User: The target is dodecin from Actinomycetes: MSNHTYRVTEIVGTSPDGVDEAIRNGINRASQTLRNLDWFEVTQVRGQLEDGQIAHWQVGLKVGFRLEESE
The starting antibody Fv is: VH: EVQLVESGGGVVQPGGSLRLSCVASGFTFSDYEDNWVRQAPGKGLEWVAFVSTDGKKKYYAESVRGRFTISRDDSKNTVFLQMDSLRPEDTAIYYCAKIYLDKELGETISAFQHWGQGTLVTVSS VL: QSALTQPASVSGSPGQSITISCTGTSSNLGDNQIVSWYRQHPGEAPKAIIFDNSKRPSGISNRFSGSKFGNTASLTISGLQAEDEADYYCAANLNGYRWLFGGGTKVTVL

The predicted pose of the binder on its target:
């Protein structure tokens, strides 16, 4: 319909409680300051290990959001 | 010079209605998200309502949801708060407060940068 | 329901430093929330003094500093002056669009 311009930025979400929670944390933090979030793409999944245990999940995200027109 | 001027406050009976206005000048009106924040006499600040720069997203504190409506009119550089079914606990100074949106970056600073001086609403019988 | 928790009052002598705490939960003042602080002199509108946890708006003295650790944000006022006597409020942005204030702290300069 309309031609929109989107900005894409990369963030890393983290959580001790799994990949989905790490993603939610990343998006929730991004929403504090970024407007019109439209999509995300997982770029990588990593885990921090301590004493042979997974301490935190680290999920790389590209987050796309629509820019509003200037007036 | 940035100015926000609230008006429309007054004394009203419980169950009554009032419409508050906040007229803005000295900056690009469409670059700001709008909020109402109230302060009951002798009490702290309470967030009341939000409207996005394009007017499409509106959010309300649970204490006012269903009774208050925020809106904006960009042609008049004015933000409104329609308050219906007013209760004594709605008695407060009502401030309009604005958050800048950088449209080039798609980012806000996530803080209330500009405040009006407030308008007093008194709900009593 | 829940305001962020601030002490009701804090006092200090001129030239001293004071710290005002602002405590919430992991859901309203956790790693994903950012905090701003507002000063309100009697009879006046609030004014932003800290945003993004620790940044100062233009025109705000570097005597004001903010920090956040765990579920607690802190505002520190160094070199306390008579003009710092005011009410101070923290605020957290919830889910991008909703806001929660602390209960406020009255600062008294002795």
């Amino acid at each position: 319909m309309s031609n929109h311009t989107y900005r894409v930025t990369e963030i890393v979400g983290t959580s001790p409680d799994g990949v989905d929670e790490a993603i939610r944390n990343g998006i929730n933090r991004a929403s504090q300051t970024l407007r019109n979030l439209d999509w995300f793409e997982v770029t990588q999944v990593r885990g921090q290990l301590e004493d042979g245990q997974i301490a935190h999940w680290q999920v790389g995200l590209k987050v796309g959001f629509r820019l509003e027109e200037s007036e | 010079e940035v100015q926000l001027v609230e008006s429309g406050g007054g004394v009203v009976q419980p169950g009554g209605s009032l419409r508050l206005s906040c007229v803005a000048s000295g900056f690009t009106f469409s670059d700001y998200e709008d909020n109402w924040v109230r302060q009951a006499p002798g009490k702290g600040l309470e967030w009341v309502a939000f409207v996005s720069t394009d007017g499409k997203k509106k959010y309300y504190a649970e204490s006012v949801r269903g009774r208050f409506t925020i809106s904006r009119d960009d042609s008049k550089n004015t933000v409104f708060l329609q308050m219906d079914s007013l209760r004594p606990e709605d008695t407060a100074i009502y401030y309009c407060a604005k958050i800048y949106l950088d449209k080039e970056l798609g980012e806000t600073i996530s803080a209330f940068q500009h405040w009006g001086q407030g308008t007093l609403v008194t709900v009593s019988s | 329901q829940s305001a962020l928790t601030q002490p009701a009052s804090v006092s200090g002598s001129p030239g001293q430093s004071i710290t005002i705490s602002c405590t919430g939960t992991s859901s309203n003042l956790g790693d994903n929330q950012i905090v701003s602080w507002y000063r309100q002199h009697p009879g006046e509108a609030p004014k932003a003094i800290i945003f993004d946890n620790s940044k100062r708006p233009s025109g705000i003295s570097n005597r004001f500093s903010g920090s956040k650790f765990g579920n607690t944000a802190s505002l520190t006022i160094s070199g306390l002056q008579a003009e710092d006597e005011a009410d101070y409020y923290c605020a957290a942005n919830l889910n991008g669009y909703r806001w929660l204030f602390g209960g406020g702290t009255k600062v008294t300069v002795l």
Where do they meet?

Model: Heavy CDR-H3 runs along the target strand from Thr33 to Arg35 and reaches target Arg7. Light-chain loops cover the target helix from Asn25 to Gln32, and heavy CDR-H2 faces target Glu68. Numbering is sequential along each chain. All structures and binding effects here come from computation, not experiment.

User: What happens in round one, with heavy glutamate 33 to aspartate, heavy glycine 106 to glutamate and light asparagine 32 to serine?

Model: Predicted binding is weaker. Originally, heavy Glu33 forms a salt bridge with target Arg35, heavy Gly106 hydrogen-bonds backbone to backbone with it, and light Asn32 bonds to target Asn25. Shorter side chains may fall short of their partners, but the variant cannot be placed reliably. The starting design remains the baseline.

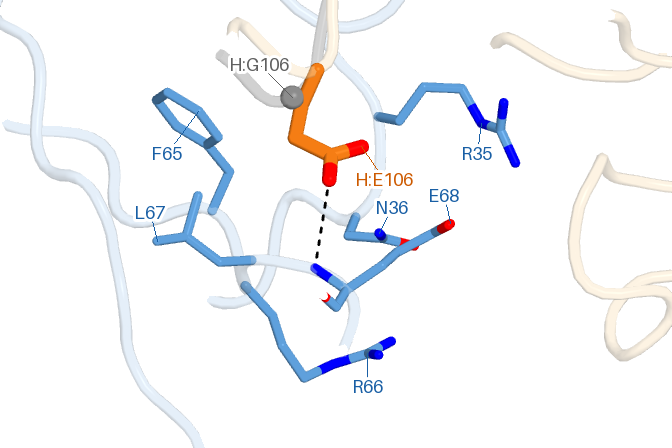
Heavy glycine 106 to glutamate near target Arg35 and Phe65, with old side chains gray, new ones orange and target residues blue. In every panel, a dashed line is a polar contact in that particular model; the discussion ignores those that don't recur across predictions.

User: And light asparagine 95 to threonine with light glycine 96 to valine?

Model: Predicted affinity decreases. Light Asn95 only grazes the helix, while light Gly96 bonds through its backbone to target Arg35. A branched valine might crowd that approach, though the new pose is uncertain.

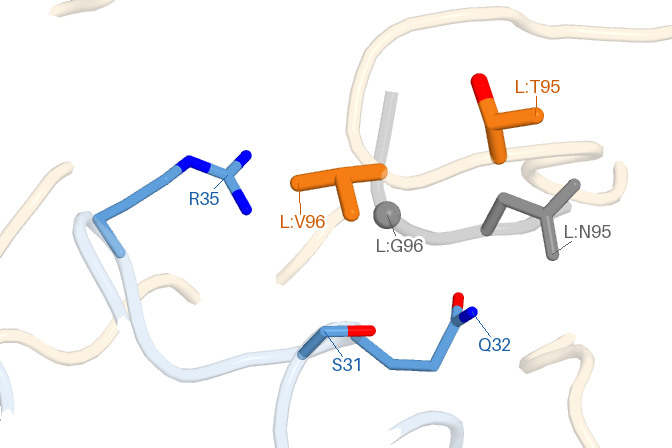
Light asparagine 95 to threonine and glycine 96 to valine, with target Ser31, Gln32 and Arg35.

User: What about heavy leucine 105 to valine and light aspartate 52 to glutamate?

Model: The pair is predicted to impair binding. Heavy Val105 keeps leucine's packing and backbone bond with target Arg7, and light Glu52 loses only a faint touch on target Arg29. These contacts don't readily explain the decline.

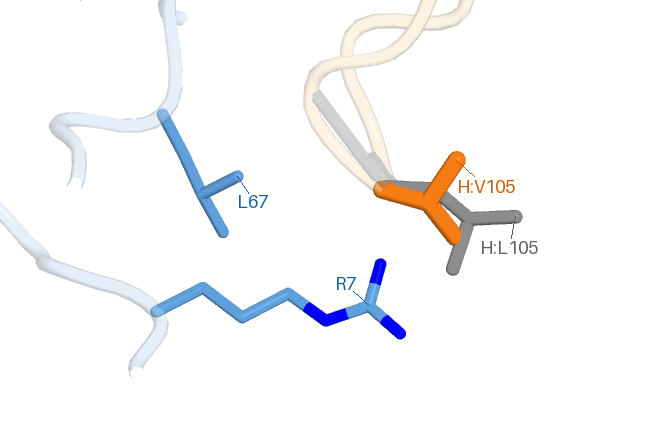
Heavy leucine 105 to valine, with target Arg7 and Leu67.

User: Next is heavy lysine 103 to histidine, heavy glutamate 107 to tyrosine and light glycine 96 to serine.

Model: Predicted affinity decreases sharply. In the baseline, heavy Lys103 rests against target Glu68, and heavy Glu107 pairs with target Arg7. Tyrosine cannot form that salt bridge, a plausible cost, although no dependable pose emerges.

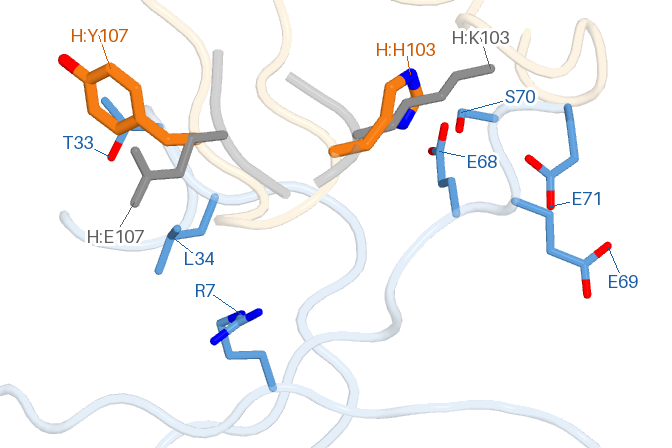
Heavy lysine 103 to histidine and glutamate 107 to tyrosine, with target Arg7, Leu34 and Glu68.

User: How do heavy threonine 53 to histidine and heavy glutamate 104 to phenylalanine fare?

Model: They are predicted to be deleterious. Heavy Thr53 hydrogen-bonds to target Glu68, and heavy Glu104 brushes target Leu67. A ring may fit poorly where the small hydroxyl sits, but the new contacts are unresolved.

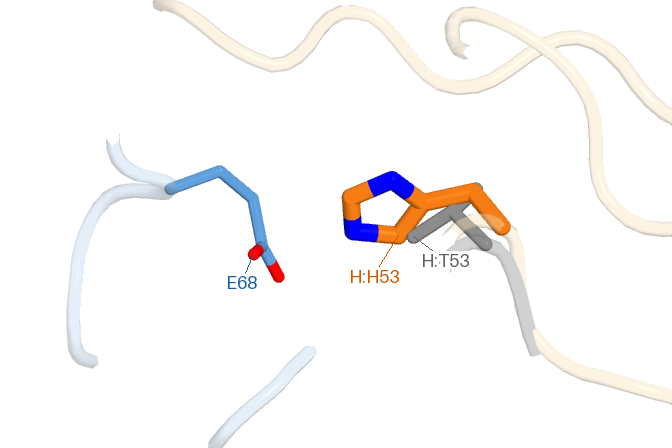
Heavy threonine 53 to histidine, with target Glu68.

User: And heavy glycine 106 to asparagine with light asparagine 32 to aspartate?

Model: Predicted binding is much weaker, with no trustworthy pose. Both positions also change in round one. Glycine may allow the close backbone pairing with target Arg35, and aspartate lacks the amide donor that light Asn32 can offer target Asn25. Either could matter.

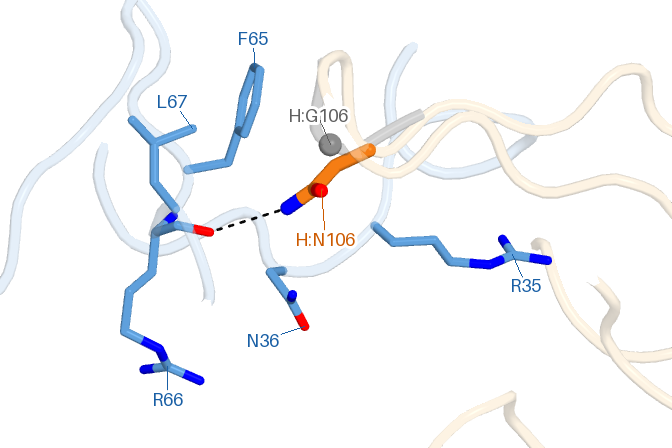
Heavy glycine 106 to asparagine, with target Arg35, Asn36 and Phe65.

User: What of heavy threonine 53 to arginine, light glycine 96 to histidine and light tyrosine 97 to phenylalanine?

Model: These are predicted to diminish binding greatly. Heavy Thr53 bonds to target Glu68, while light Gly96 and Tyr97 both meet target Arg35. Added bulk may disturb either spot, but the variant's placement is unclear.

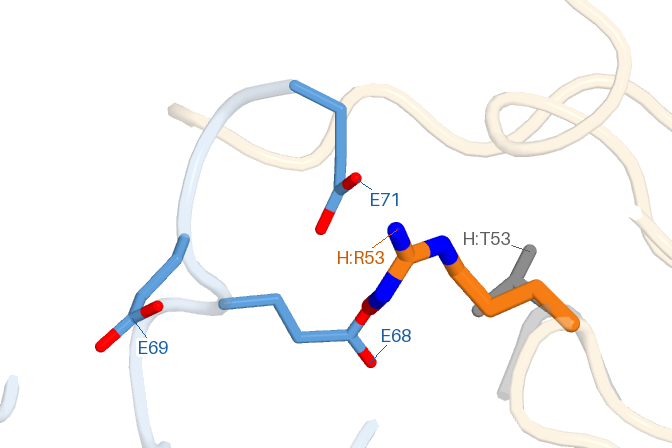
Heavy threonine 53 to arginine, with target Glu68, Glu69 and Glu71.

User: Then heavy threonine 53 to lysine and light glutamine 33 to asparagine?

Model: Predicted affinity decreases, and the pose is unreliable. Light Gln33 only skims target Gln32. Lysine would complement the charge of target Glu68, yet like histidine and arginine it may be too large to reproduce threonine's bond.

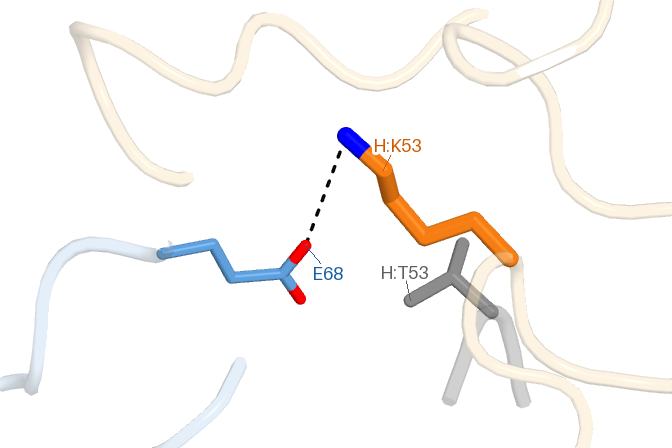
Heavy threonine 53 to lysine, with target Glu68.

User: What comes of serine 30 to asparagine, leucine 101 to proline and serine 110 to glycine, all heavy?

Model: The set is predicted to be strongly deleterious. Heavy Ser30 bonds to target Glu71, heavy Leu101 lies against target Arg35, and heavy Ser110 bonds to the target Gln32 backbone. Glycine removes a hydroxyl and proline could distort the loop, though the resulting arrangement is uncertain.

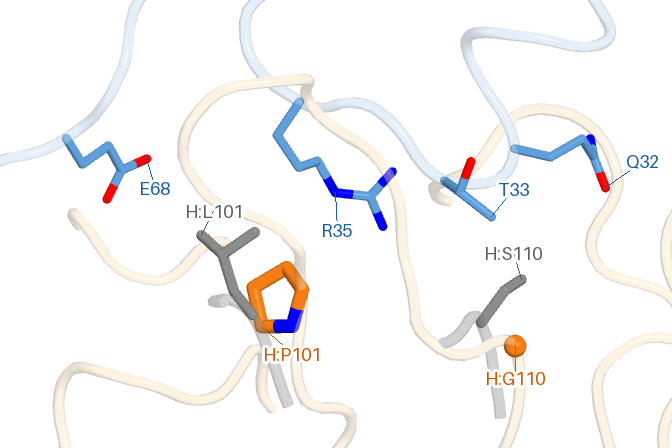
Heavy leucine 101 to proline and serine 110 to glycine, laid onto the earlier design's pose, with target Gln32 and Arg35.

User: And heavy threonine 108 to phenylalanine, light isoleucine 34 to leucine and light leucine 94 to glycine?

Model: Predicted affinity increases, making this the baseline. Heavy Phe108 keeps threonine's backbone pairing with target Thr33 and extends its packing from Arg35 alone to the whole Ser31 to Arg35 stretch. Light Leu34 retains target Gln32 but loses Arg29, and light position 94 stays peripheral. The heavy Ser110 bond and light Asn93 packing at target Gln32 disappear. The ring's broad coverage probably helps, though it isn't tested alone.

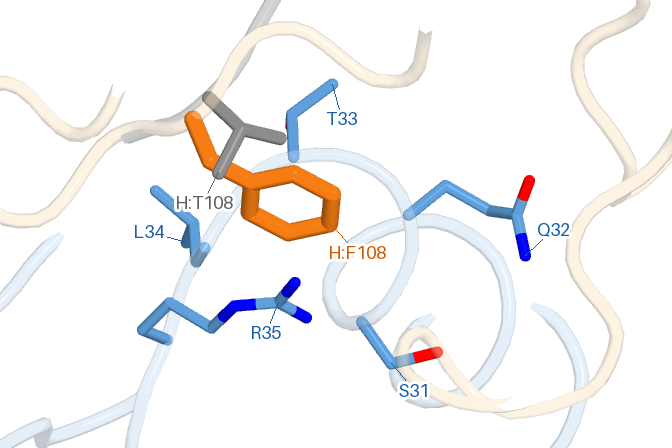
Heavy threonine 108 to phenylalanine, with target Ser31 through Arg35.

User: What about heavy lysine 57 to serine and heavy leucine 101 to arginine?

Model: Predicted binding is far weaker. Heavy Ser57 loses lysine's bond to target Asn36. Where leucine packs between target Arg35 and Glu68, heavy Arg101 gains a salt bridge to Glu68 but brings positive charge beside Arg35, and repulsion may outweigh the gain. Heavy Lys103 also leaves target Glu68.

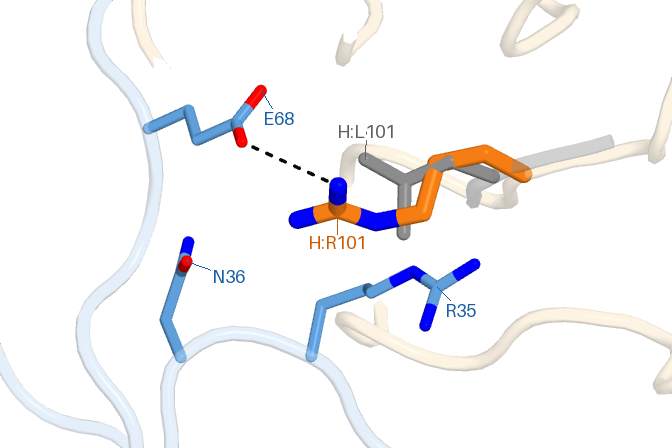
Heavy leucine 101 to arginine, with target Arg35, Asn36 and Glu68.

User: And heavy threonine 53 to lysine with heavy phenylalanine 108 to tryptophan?

Model: They are predicted to impair binding severely, leaving no credible pose. Tryptophan may be too big for phenylalanine's place along the target strand, but lysine also removes the hydroxyl that bonds to target Glu68, so the cause is ambiguous.

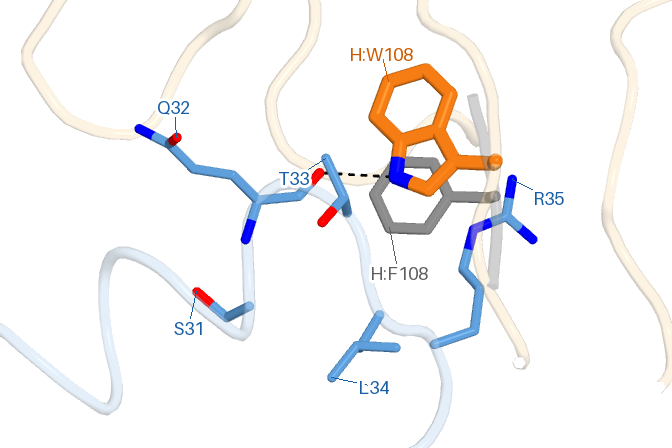
Heavy phenylalanine 108 to tryptophan, with target Ser31 through Arg35.

User: How about heavy lysine 57 to leucine and heavy alanine 111 to tyrosine?

Model: This pair is predicted to be beneficial and joins the baseline. Heavy Leu57 gives up the bond to target Asn36, while light Tyr97 gains one to that residue's backbone. Heavy Lys103 loses its packing on target Glu68, and neither alanine nor tyrosine at heavy 111 contacts the target steadily. The contacts leave the gain largely unexplained.

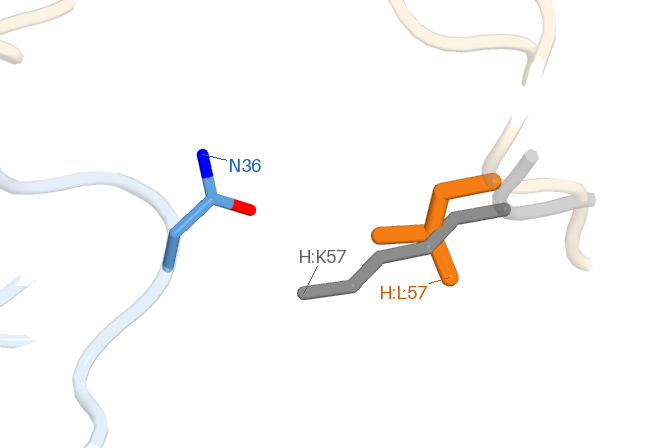
Heavy lysine 57 to leucine, with target Asn36.

User: And heavy serine 110 to asparagine with light asparagine 95 to serine?

Model: Predicted binding is stronger, and both enter the baseline. Heavy Ser110 now hardly reaches target Gln32, whereas the longer asparagine hydrogen-bonds to its backbone and side chain. Light Asn93 adds a bond to target Gln32, light Gln33 packs against it, and heavy Leu101 gains packing on target Glu68. Light Ser95 stays marginal, so the richer network around Gln32 is the likelier explanation.

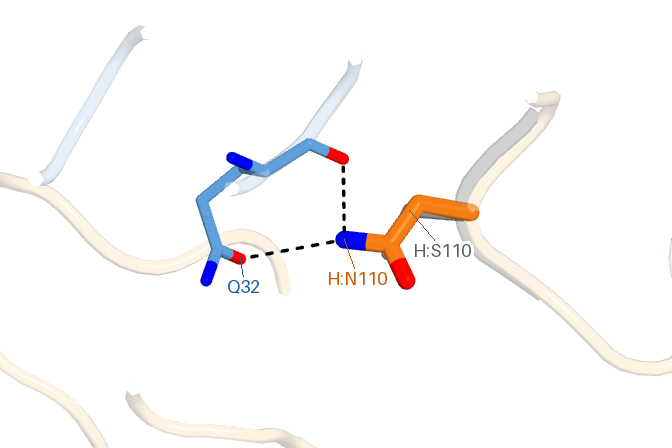
Heavy serine 110 to asparagine, with target Gln32.

User: What happens with heavy leucine 101 to threonine and light glycine 96 to glutamate?

Model: Predicted affinity decreases steeply. The shorter heavy Thr101 loses leucine's packing on target Arg35 and Glu68. Light Glu96 keeps the backbone bond to target Arg35 but adds no salt bridge, and the recent light Gln33 and Asn93 contacts with target Gln32 vanish. Either replacement could be responsible.

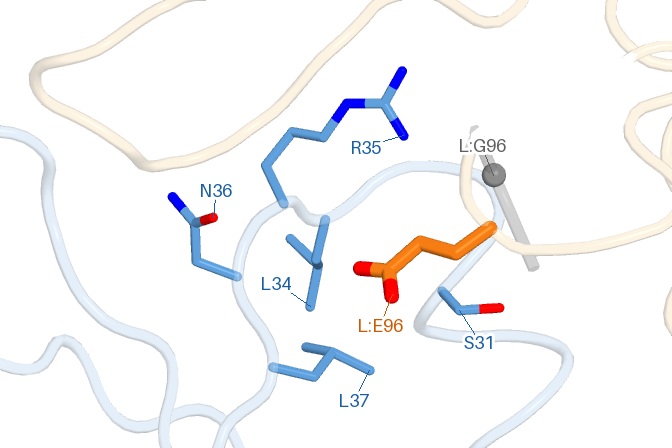
Light glycine 96 to glutamate, with target Ser31, Leu34 and Arg35.

User: Which design is best overall?

Model: The round fourteen design, with a confidently modelled interface and much stronger predicted binding than the start. It carries heavy Leu57, Phe108, Asn110 and Tyr111, and light Leu34, Gly94 and Ser95: VH: EVQLVESGGGVVQPGGSLRLSCVASGFTFSDYEDNWVRQAPGKGLEWVAFVSTDGKLKYYAESVRGRFTISRDDSKNTVFLQMDSLRPEDTAIYYCAKIYLDKELGEFINYFQHWGQGTLVTVSS VL: QSALTQPASVSGSPGQSITISCTGTSSNLGDNQLVSWYRQHPGEAPKAIIFDNSKRPSGISNRFSGSKFGNTASLTISGLQAEDEADYYCAANGSGYRWLFGGGTKVTVL

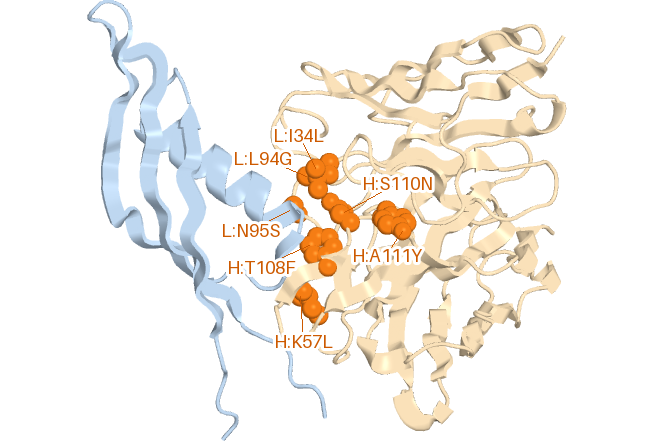
The final complex, target pale blue and binder pale orange, with side chains that differ from the start as orange spheres.

User: What does this target want from a binder?

Model: The predictions favor backbone pairing with target Thr33 and Arg35, through a phenylalanine at heavy 108 and a glycine at heavy 106. Around target Arg35 they favor heavy Glu33 for charge, heavy Leu101 and light Tyr97 for packing, and a compact light Gly96. Target Gln32 suits amide partners, heavy Asn110 and light Asn93. At the edges, heavy Glu107 pairs with target Arg7, heavy Thr53 with target Glu68, and light Asn32 with target Asn25.

They disfavor long or bulky residues at heavy 53, side chains on either glycine, and a positive, shorter or loop-constraining residue at heavy 101. Every round combines replacements, so these single-position preferences remain inferences.